# Mutating a nanobody against ribosomal silencing factor RsfS

Target, bacterial RsfS: MEGAILARRIVDLLADRQAEDILLLDIGKVTLFADYFVIASAETTRQMRALCDALDSELAKDGITPYGREGEPDSGWILLDLGDVIVHIFAPDERNFYDLEGLYRAATPVVRIQ

Starting nanobody and initial reference, numbered sequentially: QVQLVESGGGLVQTGDSLRLSCAASGRTSSIQVMGWFRQAPGKERELVAAIMWLLGKTYYADFAKGRFTISRDNAKNMLYLRMSSLKPEDTAVYYCAASRSELALSEPEDWDYWGQGTQVTVSS

All structures and binding outcomes here are computed predictions, untested by experiment.

## CDR2 and the target's F33

Binder A50 rests against the target's F33. Is A50->S predicted to be harmful or helpful?

Result: Harmful, apparently. Serine only grazes F33, and binder L47 loses target L32. A hydroxyl probably suits this oily patch poorly.

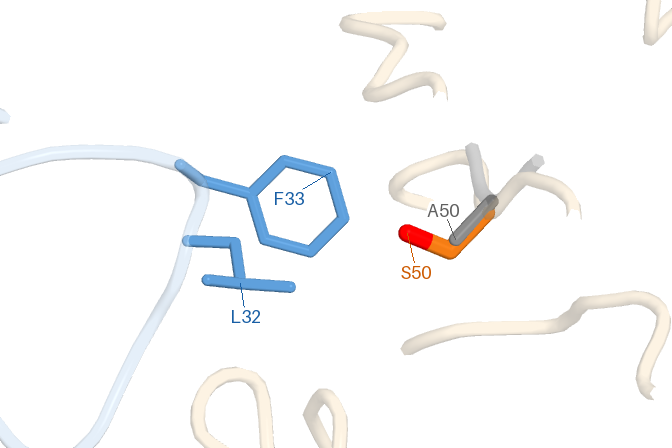
A50->S beside target L32 and F33, with the old side chain gray, the new orange and target residues blue. The close-ups each come from a single predicted structure, whose polar contacts are dashed; the text follows the consensus of the predictions, so the two can differ.

Binder K57 forms a salt bridge with target D81 and hydrogen bonds to the backbone of F33 and G83. Would K57->V make a better or a worse predicted binder?

Result: A worse binder. Valine touches target F33, L79 and I86, but the pose shifts and several other contacts disappear. Lysine's polar bonds likely hold the loop in place.

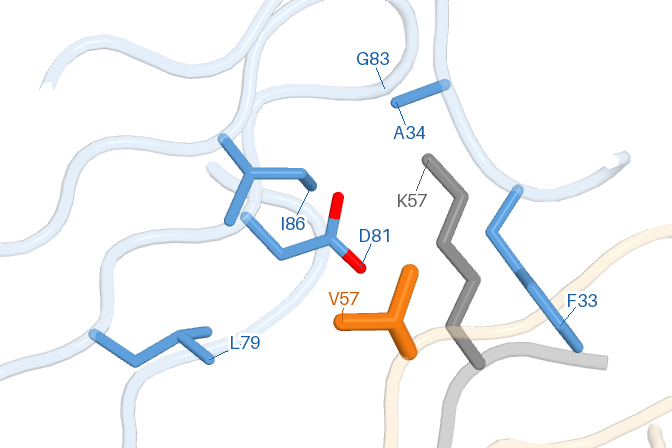
K57->V with target F33, D81 and G83.

## CDR3 and CDR1 around target residues 30 to 33

Binder L105, in CDR3, brushes target V30 and L32. Does L105->K give better predicted affinity than the reference has?

Result: Yes, better affinity, and this variant becomes the reference. Lysine packs against V30, while binder E102 gains a hydrogen bond to target H88 and binder A104 a backbone bond to target L32. The benefit may come from a better-seated loop.

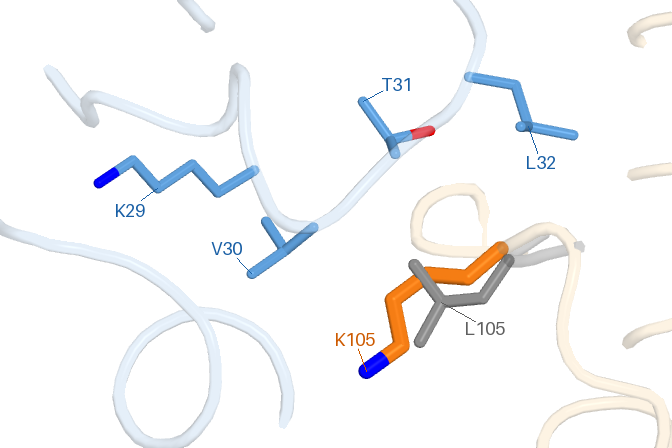
L105->K with target K29, V30, T31 and L32.

Binder Q32, in CDR1, only skims target W77. Is the Q32->K variant predicted to bind more tightly or more loosely?

Result: Neither; it roughly matches the reference and is not kept. Lysine just reaches target Y98, suggesting a peripheral position.

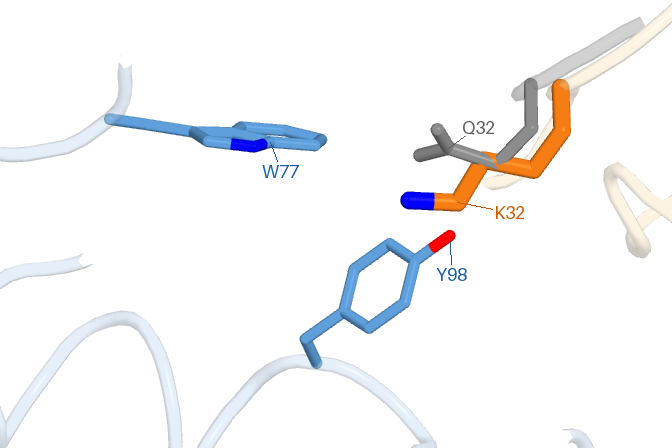
Q32->K with target W77 and Y98.

Binder E102, in CDR3, lies against target F37 and hydrogen bonds to H88 and Y98, while its backbone bonds to target T31. Is E102->P expected to harm or help?

Result: Harm, apparently. Proline keeps the T31 bond and touches target F37 and Y104, but the bonds to H88 and Y98 vanish, the likely cost.

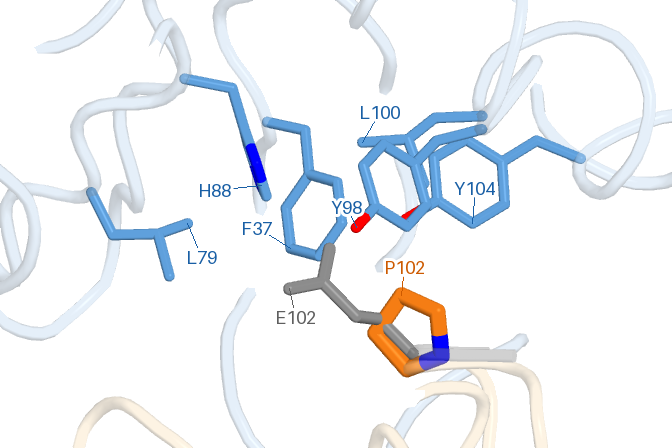
E102->P with target F37, H88, Y98 and Y104.

Does E102->T, which puts a small polar residue among those same partners, make a better or a worse predicted binder?

Result: A worse binder. Threonine bonds to target T31 and Y104 but loses F37, H88 and Y98, and binder A104's backbone bond breaks. Glutamate's reach and carboxylate both seem useful.

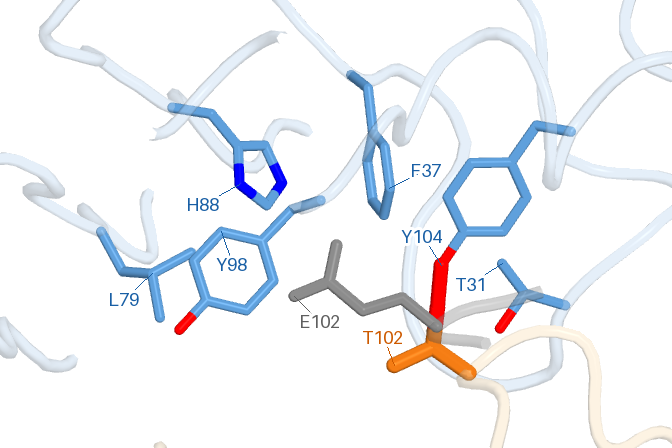
E102->T with target T31, H88, Y98 and Y104.

Binder V33, in CDR1, sits against target F33. Does V33->K improve predicted affinity?

Result: No, far poorer affinity, with no reliable binding arrangement. A long, charged side chain probably cannot fit against this aromatic ring.

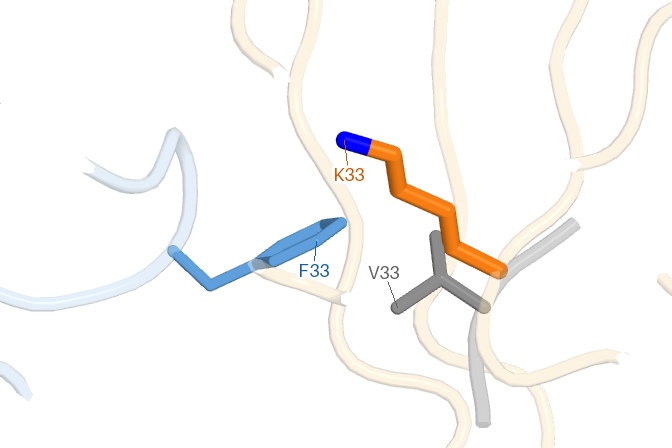
V33->K with target F33.

Binder A104, in CDR3, shares a backbone hydrogen bond with target L32. Is the A104->W variant modelled as tighter or looser?

Result: Much looser, and the complex cannot be placed with confidence. With the backbones so close, tryptophan is presumably too bulky.

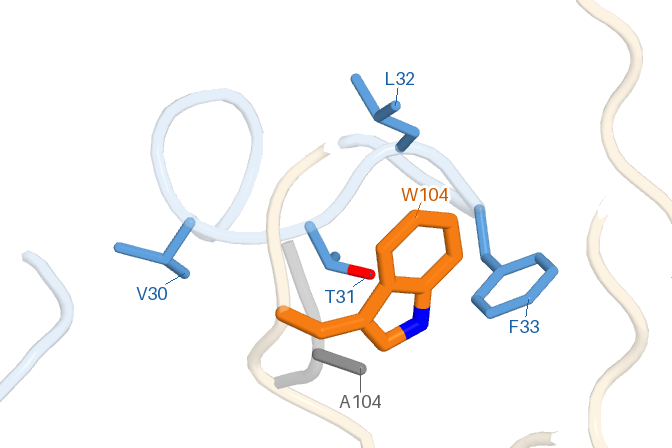
A104->W with target V30, T31, L32 and F33.

At the same backbone contact, is A104->V predicted to be harmful or helpful?

Result: Helpful, apparently, so valine joins K105 in the reference. The bond to target L32 persists, and binder L103 gains target T31 and F37, although binder L55 loses target E70. Valine favors an extended backbone, which may position its neighbor better.

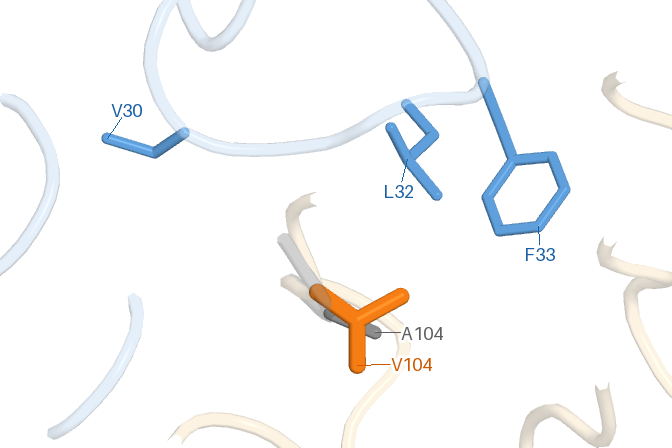
A104->V with target V30, L32 and F33.

Binder S106, in CDR3, lightly touches target L32. Would S106->P give a better or a worse predicted binder?

Result: A worse binder. Yet proline and binder V104 both now pack against L32, and binder E102 against target Y98. The contacts do not explain the loss; proline may strain the loop.

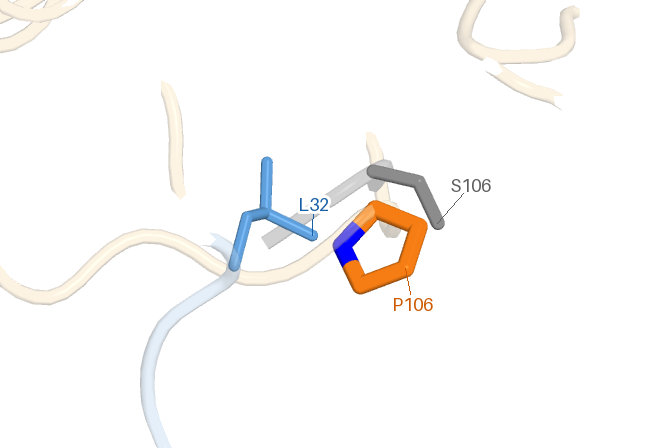
S106->P with target L32.

Binder D110, further along CDR3, has no lasting contact with the target. Does D110->T raise predicted affinity?

Result: No, about equal affinity, and the reference stands. Threonine also stays clear of the target, and a new contact between binder V104 and target L32 brings no evident benefit.

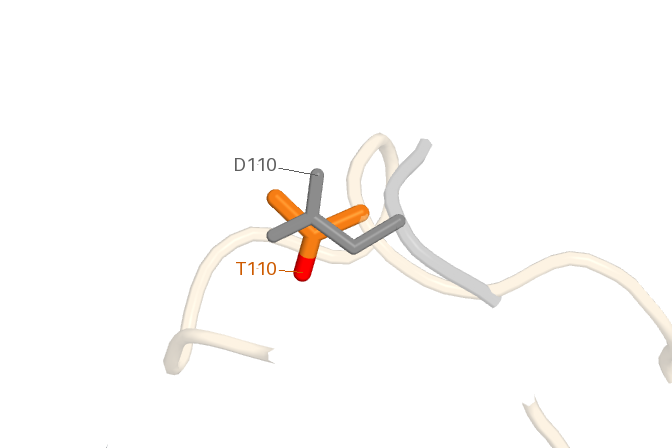
D110->T, with no target residue close enough to draw.

## CDR2 on the target's strands

Binder L55 lies across target R69, L79, D81 and I86. Is the L55->D variant predicted to be tighter or looser?

Result: Far looser, with no trustworthy pose. Aspartate likely sacrifices nonpolar packing on L79 and I86, and would bring a negative charge near D81.

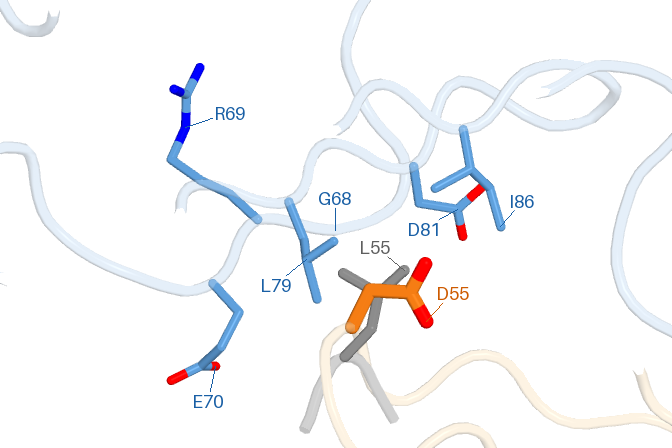
L55->D laid onto the reference's pose, with target R69, L79, D81 and I86.

Is L55->N, an uncharged replacement on that same surface, expected to harm or help?

Result: Harm, apparently, and severely; again no dependable pose emerges. Charge alone therefore cannot explain aspartate's result, and the site seems to need a hydrophobic side chain.

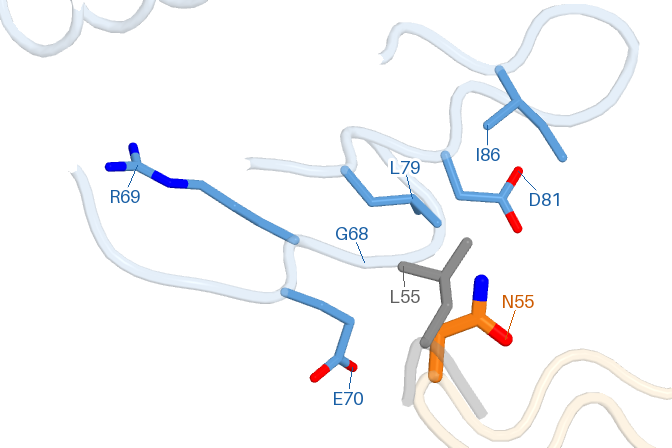
L55->N with target R69, L79, D81 and I86.

## The CDR3 pocket and the interface rim

Binder L103 nestles among the target's I27, V30, T31, F37 and its own L103. Does the binder mutation L103->R make a better or a worse predicted binder?

Result: A much worse binder, without a credible docked arrangement. This largely nonpolar pocket probably cannot accommodate a large, charged group.

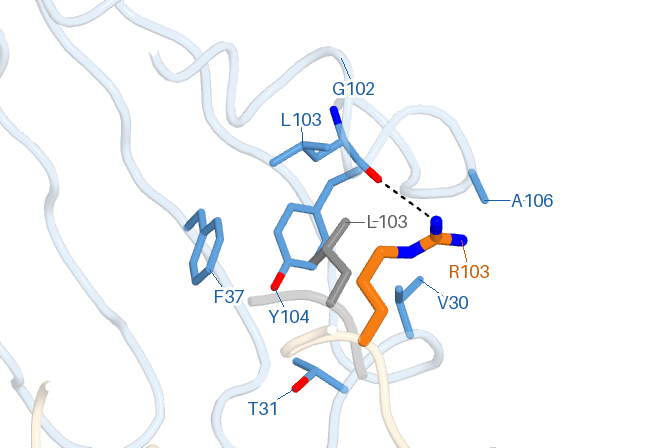
Binder L103->R with target V30, F37 and L103.

Does L103->E, placing the opposite charge in that pocket, improve predicted affinity?

Result: No, far poorer affinity. Glutamate touches target V30 and Y104 and hydrogen bonds to the backbone of target R105, A106 and A107, while binder E102 trades target Y98 for Y104. These bonds apparently cannot replace leucine's hydrophobic fit.

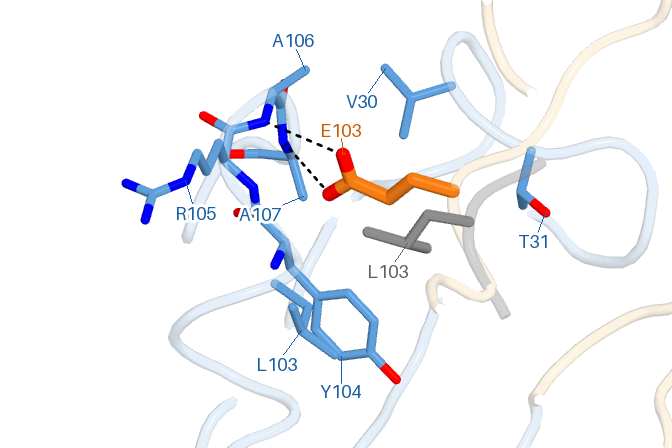
Binder L103->E with target V30, Y104, R105, A106 and A107.

Binder S106 still just brushes target L32. Is the S106->E variant predicted to be tighter or looser?

Result: Neither; it is comparable to the reference, so serine stays. Glutamate packs against L32, as proline does, suggesting that this contact adds little and that proline's penalty lies in its backbone.

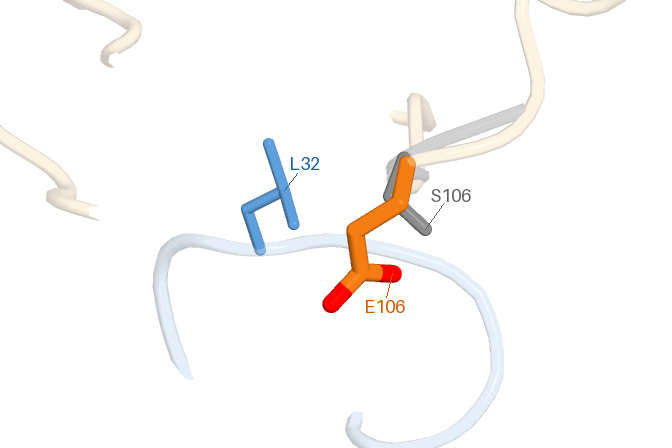
S106->E with target L32.

Binder L54, in CDR2, makes only glancing contact with target E70 and L79. Is L54->P predicted to be harmful or helpful?

Result: Harmful, apparently. Proline packs against both residues, so the contacts offer no explanation. It may distort the loop carrying binder L55 and K57.

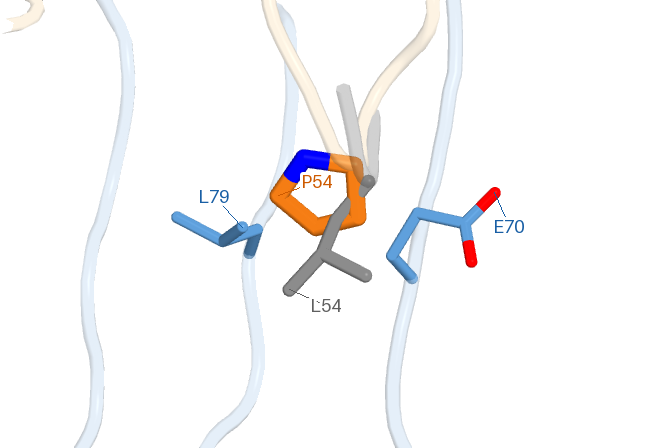
L54->P with target E70 and L79.

## The whole interface

The best design carries L105->K and A104->V: QVQLVESGGGLVQTGDSLRLSCAASGRTSSIQVMGWFRQAPGKERELVAAIMWLLGKTYYADFAKGRFTISRDNAKNMLYLRMSSLKPEDTAVYYCAASRSELVKSEPEDWDYWGQGTQVTVSS

It is predicted to bind far better than the starting nanobody, with moderate confidence in the modelled interface.

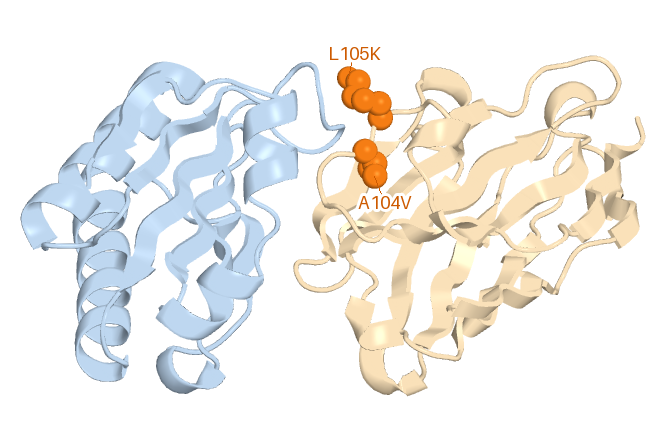
The final complex, with the target pale blue, the binder pale orange and the mutated side chains as orange spheres.

The predictions favor nonpolar side chains on three parts of RsfS. Around target L32 and F33, the binder uses compact V33 and A50, supported by L47, M52 and Y59. Target L79 and I86 suit leucine at binder position 55, and the pocket of target I27, V30 and F37 suits leucine at binder position 103.

Specific polar bonds complete the modelled fit. Lysine at binder 57 reaches target D81 and nearby backbone, while glutamate at binder 102 reaches target H88 and Y98. Valine is preferred at binder 104, whose backbone pairs with target L32, and lysine at binder 105, beside target V30. Binder positions 32, 106 and 110 each tolerate a substitution without gain.

The predictions argue against charged or polar replacements at binder 33, 50, 55 and 103, great bulk at 104, proline at 54, 102 and 106, and shorter side chains that give up the bonds of K57 or E102. Added contacts alone are an unreliable sign of better predicted binding.